# Side-chain changes in an antibody Fv against SPG_1313

The target was UPF0342 protein SPG_1313 from Streptococcus pneumoniae serotype 19F: MSNIYDSANELSRGLRGLPEYKAVKAAKDAIAADAEASKIFTEYLAFQEEIQKLAQTGQMPDASFQAKMEGFGKQIQGNSLLSEFFTKQQQLAIYLSDIEKIVFEPVSELLK

The starting Fv was: VH: EVTLKESGPALVKPTQTLTLTCTFSGFLLNNNNSWIGWIRQPPGKALEWLANIFYRGLLSYNPSLKNRLTISKDTSKNQVVLTMTNMDPVDTATYYCARFDVILETVWGQGTMVTVSS VL: DIQMTQSPSSLSASVGDRVTITCLASEDIGGIIAWYQQKPGKAPKLLIYAADFLQSGVPSRFSGSGSGTDYTLTISSLQPEDFATYYCQQKNITLQTFGGGTKVEIK

Structure prediction before any mutation:
């Protein structure tokens, strides 16, 4: 009989073994090895913080901010390392969302 | 693979409320990068944007239709719902939902034809 | 309100022709514009976004250009599968507007 913490650690080990997880890690390592991709990636992550701040205040982005969004889209889609990473990340995120639903279903039942 | 499918009534009577559902897969609506928009096209006419639902539930509506439109989401069902009140025959159109993303390609649903008549 | 004036509304062309379609915005839209191709009974297909960036899988005969208020879609050598209706879309996140469309027909 395992306790809930042993089960959580086993799940964590299982996640590291997923093909989806390994694909994201490989894509991230490829970005880290490329100077141009790394620069764009870092700038985009910083820009995501700006988007998050706007969302927290309920503000809509203005035209100049939207042009910056379009510019990142162009740079990322034009770079195969970056586009591969974000595609693989989305696949992993869907898988993790499914696991999250399974894990928290008992709590959801209590709130009904 | 990202897919979207529109569903709802093919026929609506004037003054009734139209409810359309966009069911999607292959992406999460809860991230800051993706959003869903609704677009319609009357037969033989141009495309017309209706509404967007964005990250954290931020919304925008076509100003000429804003008082008739409501957009909402149910992330547990992977659905976005558009409600349009006081339908009129001029609202007869094919209604599309589409996924937009900051960095990933735009994907459209196949569209659903809605006819408004007696 | 941003108006998008697309011209021409229709044109007739032969295979191999160079085709140019324009959209004029009523105010500076900063290159936040997309171009779509639509065939009868089908959803629009994205060709160009960010004014000049070719979408993955779109043939290189399609190109976009322009800035400020003036934008152009060009098909350098028209092919049989290019006979369709084309739309521009300004994509301001709070107000989006499509052009009136351009129907490209066989001559």
């Amino acid at each position: 009989m395992s306790n809930i913490y042993d089960s959580a650690n086993e799940l964590s080990r299982g996640l590291r073994g997923l093909p989806e997880y390994k694909a994201v890690k490989a894509a991230k390592d490829a970005i880290a090895a490329d100077a141009e991709a790394s620069k764009i990636f870092t700038e985009y992550l910083a820009f995501q913080e700006e988007i998050q701040k706007l969302a927290q205040t309920g503000q809509m982005p203005d035209a100049s901010f939207q042009a910056k969004m379009e510019g990142f889209g162009k740079q990322i889609q034009g770079n195969s390392l970056l586009s591969e990473f974000f595609t693989k990340q989305q696949q992993l995120a869907i898988y993790l969302s499914d696991i999250e639903k399974i894990v928290f279903e008992p709590v959801s039942e209590l709130l009904k | 693979e990202v897919t979207l499918k529109e569903s709802g009534p093919a026929l609506v009577k004037p003054t009734q409320t139209l409810t359309l559902t966009c069911t999607f897969s292959g992406f999460l609506l809860n991230n800051n990068n993706s959003w869903i928009g609704w677009i319609r096209q009357p037969p033989g006419k141009a495309l017309e944007w209706l509404a967007n639902i964005f990250y954290r539930g931020l919304l925008s509506y076509n100003p000429s239709l804003k008082n008739r439109l409501t957009i909402s989401k149910d992330t547990s069902k992977n659905q976005v719902v558009l409600t349009m009140t006081n339908m009129d025959p001029v609202d007869t159109a094919t209604y599309y939902c589409a996924r937009f993303d900051v960095i990933l390609e735009t994907v459209w649903g196949q569209g659903t034809m809605v006819t408004v008549s007696s | 309100d941003i108006q998008m004036t697309q011209s021409p509304s229709s044109l007739s062309a032969s295979v191999g022709d160079r085709v140019t379609i324009t959209c004029l915005a009523s105010e500076d839209i900063g290159g936040i514009i997309a171009w779509y191709q639509q065939k009868p009974g089908k959803a629009p297909k994205l060709l160009i976004y960010a004014a000049d960036f070719l979408q993955s899988g779109v043939p290189s005969r399609f190109s976009g250009s322009g800035s400020g208020t003036d934008y152009t879609l060009t098909i350098s050598s028209l092919q049989p599968e290019d006979f369709a209706t084309y739309y521009c879309q300004q994509k301001n996140i709070t107000l989006q507007t499509f052009g009136g469309g351009t129907k490209v027909e066989i001559k």

H: and L: mark the binder's heavy and light chains, each numbered sequentially; unprefixed residues belong to the target. All structures and outcomes were computed, not measured.

The site was mostly helical. Initially, CDR-H3 met a hydrophobic patch around Y44, M69, I76 and F86, while CDR-H1 reached Q90 and I94. CDR-H2 and CDR-L3 shared the loop residue M60, and CDR-L2 faced K74 and Q77.

## H:R56->L + H:L104->F + H:E105->D

When these changes were introduced, predicted binding weakened relative to the start. H:L56 reached Q52 and A55, where arginine had no stable partner. H:F104 lay against F86, T87 and Q90, whereas leucine had only grazed Q77, and position H:105 stayed out of contact. Neighbouring H:I103 lost Y44, so the larger ring may have shifted CDR-H3.

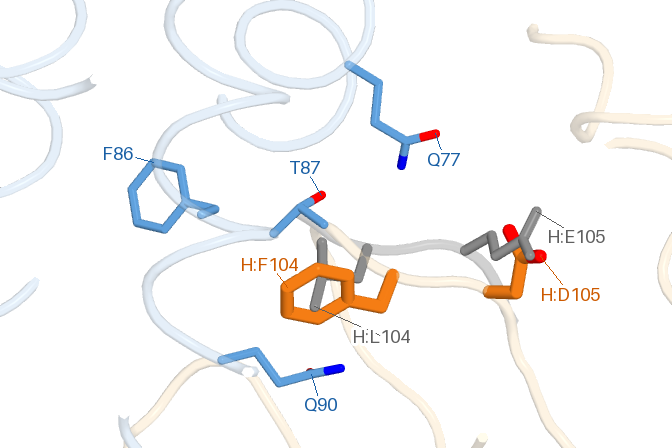
H:L104->F and H:E105->D, with old side chains gray, new ones orange, and target Q77, F86, T87 and Q90 blue. These views use one predicted model apiece and draw its polar contacts as dashes; the text counts only contacts that most of the models share.

## H:S60->F + L:F53->D + L:Q55->T + L:I93->L

This variant probably bound far less strongly than the start, and could not be placed reliably. L:F53 had covered K74, Q77 and G78, and L:I93 had rested on M60 and P61; the other two positions were peripheral. Disturbed packing was plausible, but no single change could be blamed.

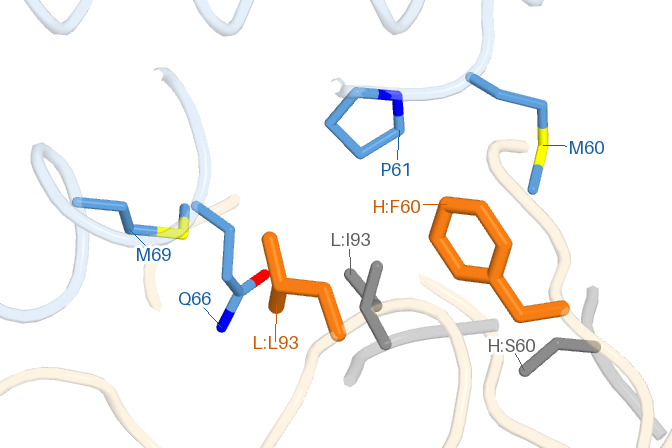
L:I93->L and H:S60->F with M60, P61, Q66 and M69.

## H:I103->L + L:Y49->T + L:D52->W

Given these changes, the model expected greatly diminished binding and offered no trustworthy pose. In the starting design, H:I103 sat among Y44, G73, I76 and F86, L:Y49 hydrogen-bonded to Q77, and L:D52 paired with K74. Threonine lacks tyrosine's reach and tryptophan cannot form a salt bridge, so several anchors may have gone together.

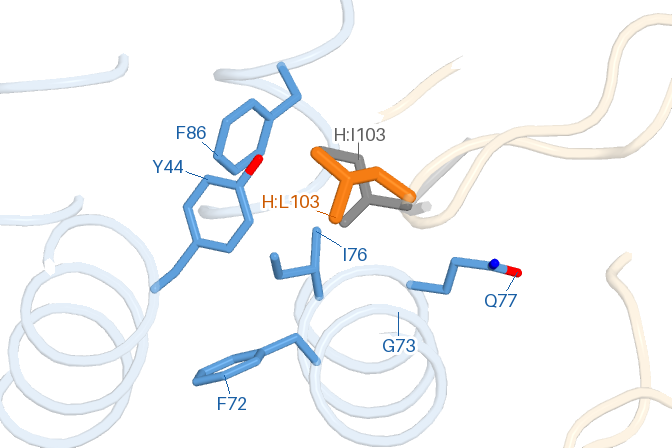
H:I103->L with Y44, G73, I76 and F86.

## H:N32->S + H:V102->I + H:I103->V

Adding these changes was predicted to make binding much tighter, and this became the best design so far. H:V103 kept Y44, I76 and F86 while giving up G73, H:I102 still met M69, and H:S32 remained marginal. H:W35 now reached M69, and H:L104 settled against F86 and Q90. Moving one carbon's bulk between adjacent positions may have seated CDR-H3 better, though no change was tested alone.

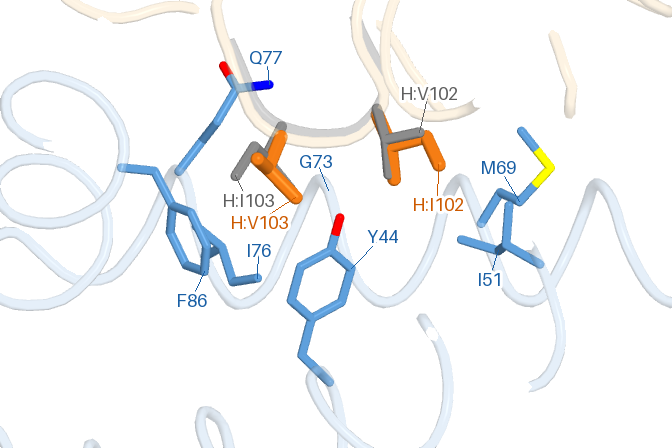
H:I103->V and H:V102->I with Y44, M69, I76 and F86.

## H:N33->H + H:L59->K + H:E105->D + L:Q55->E

This variant's predicted affinity decreased against the best design so far. H:N33 had hydrogen-bonded to Y44, while histidine only brushed Y44 and Q48. The other new residues made glancing contacts with M60 or Q77. The lost bond may have contributed, but the contacts did not establish a cause.

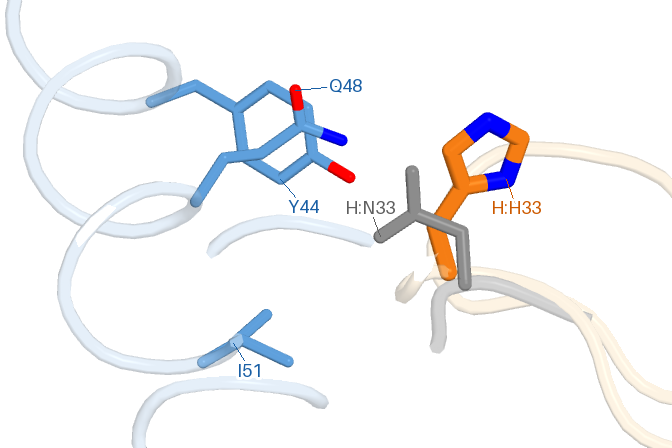
H:N33->H with Y44, Q48 and I51.

## H:F54->I + L:G31->E + L:N92->D + L:Q96->S

Once these changes were introduced, modelled binding weakened sharply. L:E31 gained a salt bridge to K74, L:D92 kept the Q66 hydrogen bond, and position L:96 stayed unengaged. However, H:I54 hardly reached M60, where phenylalanine had packed, and H:W35 lost M69. Poorer coverage of both methionines may have outweighed the new charge pair.

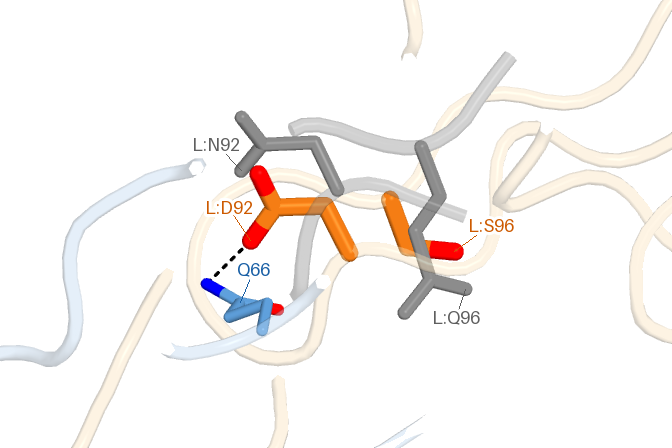
L:N92->D and L:Q96->S with Q66.

## H:Y55->I + H:R56->M + H:L59->K + L:N92->L

This variant probably bound slightly more strongly, and became the best design so far. H:I55 packed against A55 and H:M56 against A55 and Q56, where their predecessors had made only faint contact. H:K59 skimmed M60, and L:L92 exchanged the Q66 hydrogen bond for contact with A63. Nonpolar side chains seemed to suit these small alanine surfaces.

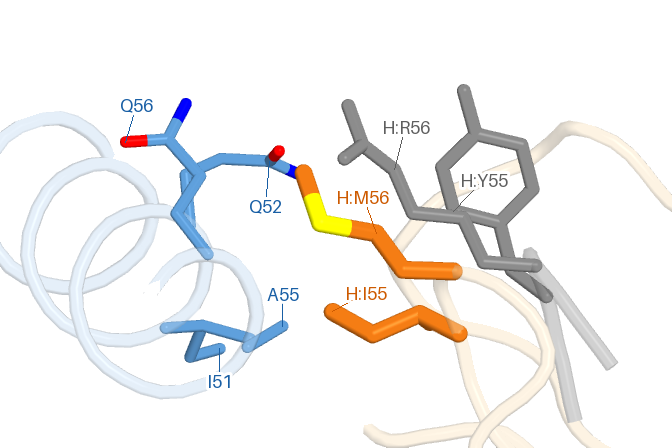
H:R56->M and H:Y55->I with I51, Q52, A55 and Q56.

## H:L28->E + L:A50->S + L:F53->D

Given this combination, the model expected diminished binding. H:E28 traded leucine's packing on A93, I94 and S97 for a hydrogen bond to S97. L:S50 added hydrogen bonds to E70 and K74, while L:D53 formed a salt bridge with K74 but left Q77 and G78. Polar groups must shed water to bind, and the new bonds perhaps did not repay that cost.

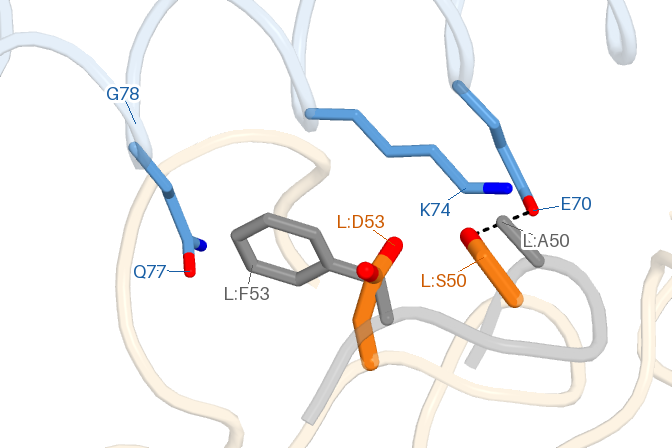
L:F53->D and L:A50->S with E70, K74, Q77 and G78.

## H:N33->H + H:M56->L + H:I102->V + L:K91->R

Adding these changes made little difference to predicted binding, and they were not kept. H:H33 lost the Y44 hydrogen bond, H:L56 preserved methionine's contacts, and H:V102 exchanged packing on Y44 and M69 for a backbone bond to Q77. L:R91 gained a salt bridge to E70. Either the losses were minor or the gains offset them.

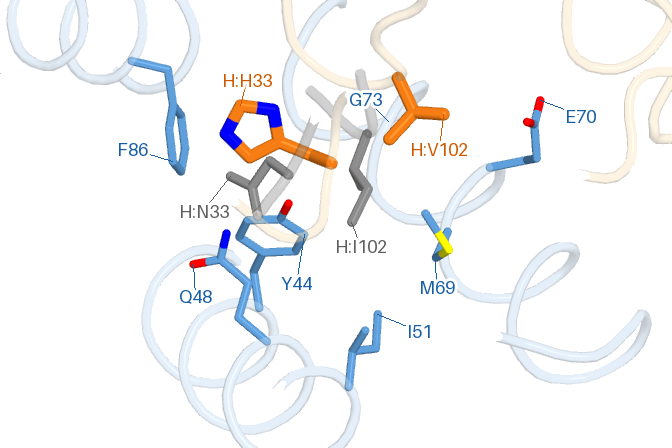
H:I102->V and H:N33->H with Y44, Q48, M69 and F86.

## H:M56->L + H:F100->I + H:E105->D

This variant's computed affinity was roughly maintained, so the best design so far stood. Leucine again matched methionine against A55 and Q56. Neither residue at H:100 engaged the target steadily, and either acid at H:105 merely grazed Q77, consistent with tolerant positions.

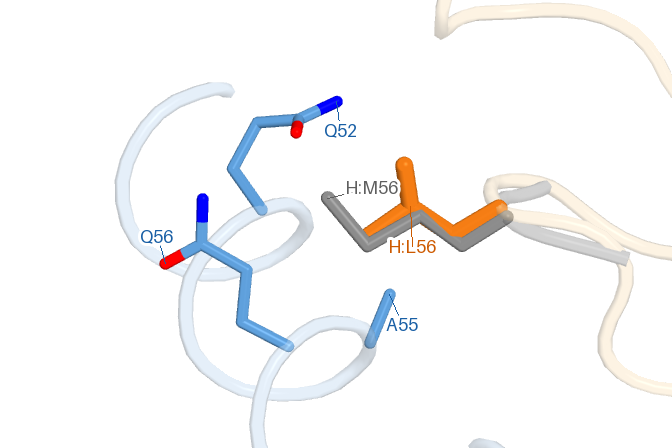
H:M56->L with Q52, A55 and Q56.

## H:L58->R + L:I32->A + L:L92->S

With these changes introduced, predicted binding weakened. H:R58 hydrogen-bonded to the G58 backbone but gave up leucine's contacts with A55 and M60. L:A32 retained E70 but fell short of A63, Q66 and A67, and L:S92 also lost A63. Each change removed nonpolar packing, a likely reason for the decline.

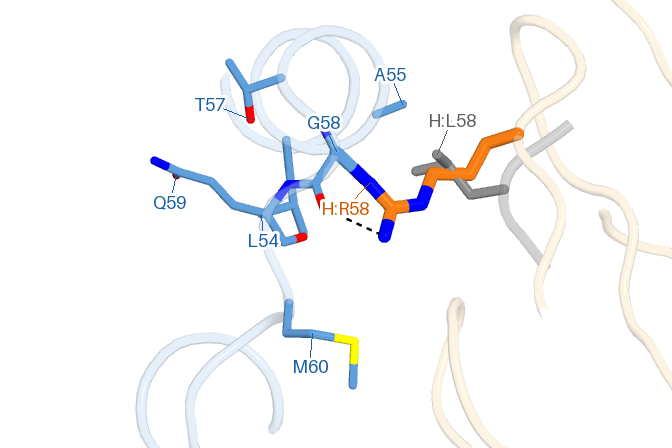
H:L58->R with A55, G58, Q59 and M60.

## L:G30->H + L:Q55->E + L:K91->D + L:T94->S

This variant probably bound a little more strongly, and was carried forward as the best design so far. L:H30 supplied a side chain against A63, where glycine had none. L:S94 still met M60, L:I93 gained contact there, and L:E55 stayed marginal. L:D91 kept its backbone bond to Q66 but put a negative charge near E70, normally unfavourable, so the contacts explained the gain only partly.

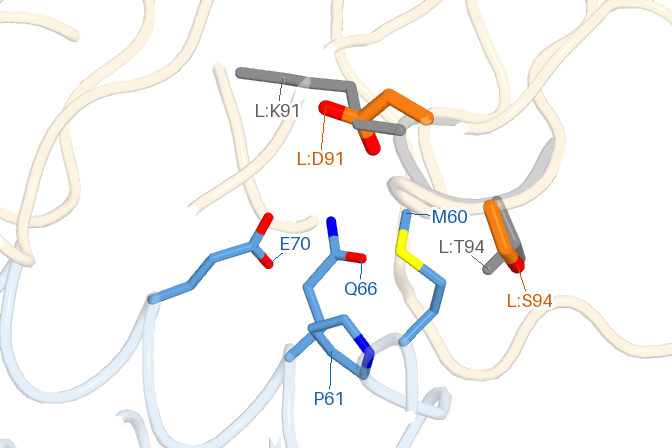
L:K91->D and L:T94->S with M60, P61, Q66 and E70.

## H:S32->T + H:R99->T + L:I93->F

Given these changes, the model expected severely diminished binding, with no dependable pose. H:S32 had been peripheral, but H:R99 had hydrogen-bonded to Q90, and L:I93 had fitted against M60, Q66 and M69. Threonine may have been too short to reach Q90, or phenylalanine the wrong shape for isoleucine's niche.

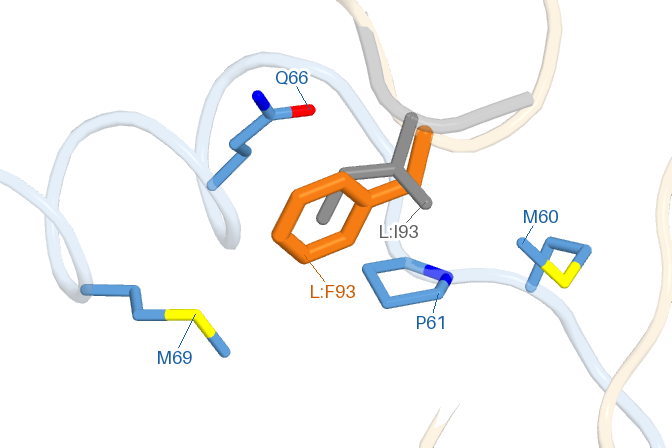
L:I93->F with M60, P61, Q66 and M69.

## H:S60->W + H:R99->N + L:I32->W + L:F53->K

Adding this set was expected to make binding far weaker, and the complex could not be modelled confidently. Tryptophans might have crowded M60 beside H:S60, or the A63, Q66 and A67 surface under L:I32. The arginine bonded to Q90 was also gone, and lysine replaced a ring resting on the positively charged K74.

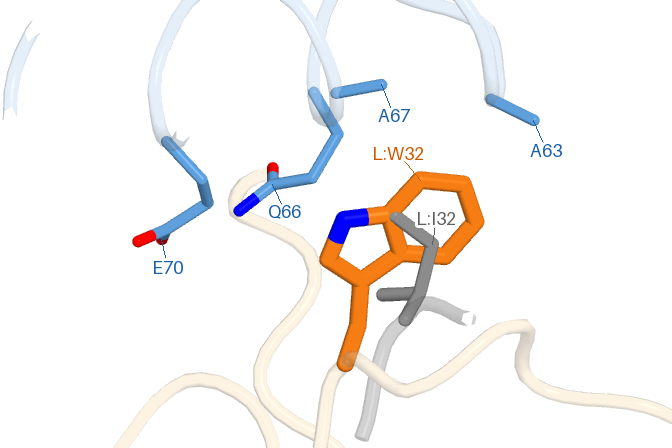
L:I32->W with A63, Q66, A67 and E70.

## H:N33->I + H:V103->M + H:L104->N + L:F53->E

This variant's predicted affinity decreased. H:M103 preserved valine's contacts, and L:E53 added a salt bridge to K74. But H:I33 could not replace asparagine's hydrogen bonds to Y44 and Q48, and H:N104 lost leucine's packing on F86 and Q90. Reversing polarity at those two positions plausibly mismatched both.

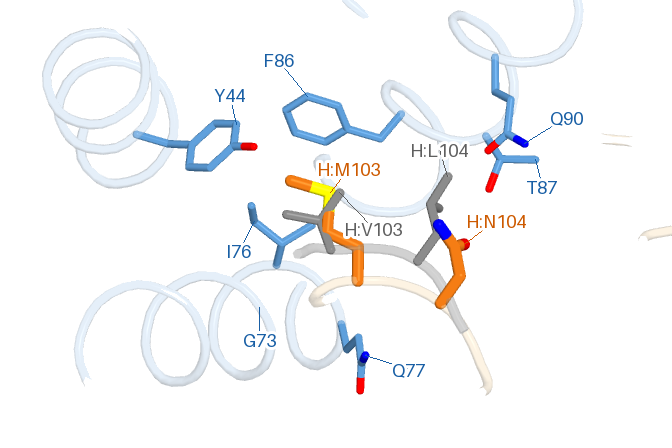
H:V103->M and H:L104->N with Y44, I76, F86 and Q90.

## H:F27->M + L:I32->L + L:E55->A + L:L92->V

When these changes were introduced, computed binding weakened greatly. H:M27 lost phenylalanine's contact with Q90, and adjacent H:L28 lost A93. L:L32 kept isoleucine's partners and added E70, L:A55 lost a faint Q77 contact, and L:V92 met A63 instead of D62. A loosened CDR-H1 was one possible cause, though the contacts hardly explained so large a drop.

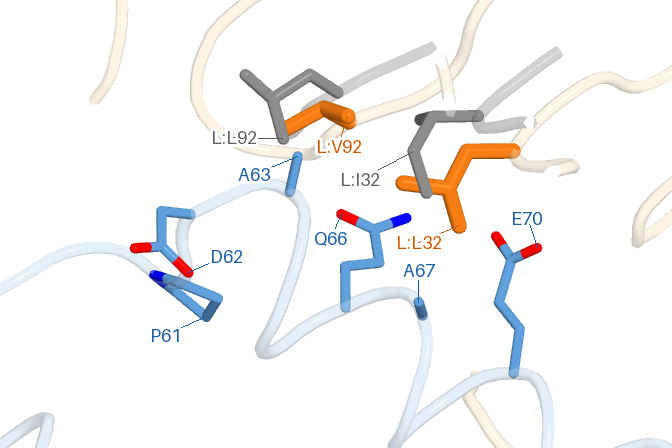
L:I32->L and L:L92->V with D62, A63, Q66, A67 and E70.

## The final design and what the target wanted

The best design overall was the L:G30->H + L:Q55->E + L:K91->D + L:T94->S variant, which also carried H:N32->S + H:V102->I + H:I103->V and H:Y55->I + H:R56->M + H:L59->K + L:N92->L. It had a confidently modelled interface and was predicted to bind far better than the start.

Its sequence was: VH: EVTLKESGPALVKPTQTLTLTCTFSGFLLNNSNSWIGWIRQPPGKALEWLANIFIMGLKSYNPSLKNRLTISKDTSKNQVVLTMTNMDPVDTATYYCARFDIVLETVWGQGTMVTVSS VL: DIQMTQSPSSLSASVGDRVTITCLASEDIHGIIAWYQQKPGKAPKLLIYAADFLESGVPSRFSGSGSGTDYTLTISSLQPEDFATYYCQQDLISLQTFGGGTKVEIK

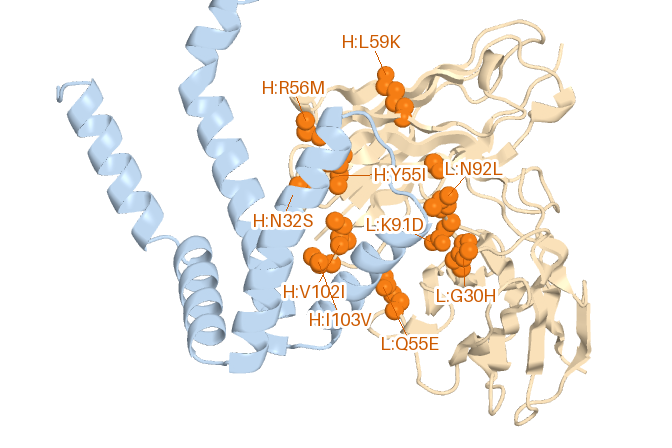
The final complex, with the target pale blue, the binder pale orange and changed side chains as orange spheres.

The predictions favoured well-fitted nonpolar side chains, although grouped changes left each preference an inference. H:I102, H:V103 and H:L104 covered the Y44, M69, I76 and F86 patch. Aromatic H:W35 and H:F54, with branched L:I93, covered the M60 and M69 surface. Medium-sized hydrophobic residues suited H:55, H:56 and H:58 near I51 and A55, H:28 near I94, and L:32 near A67. Polar side chains fitted where they had partners, as H:N33 did with Y44 and Q48, and H:R99 with Q90.

The predictions also favoured keeping the rings of H:F27 and L:F53. They argued against bulky aromatics at H:60, against replacing L:I32, L:I93 or H:R99, and against trading existing packing for a salt bridge to K74.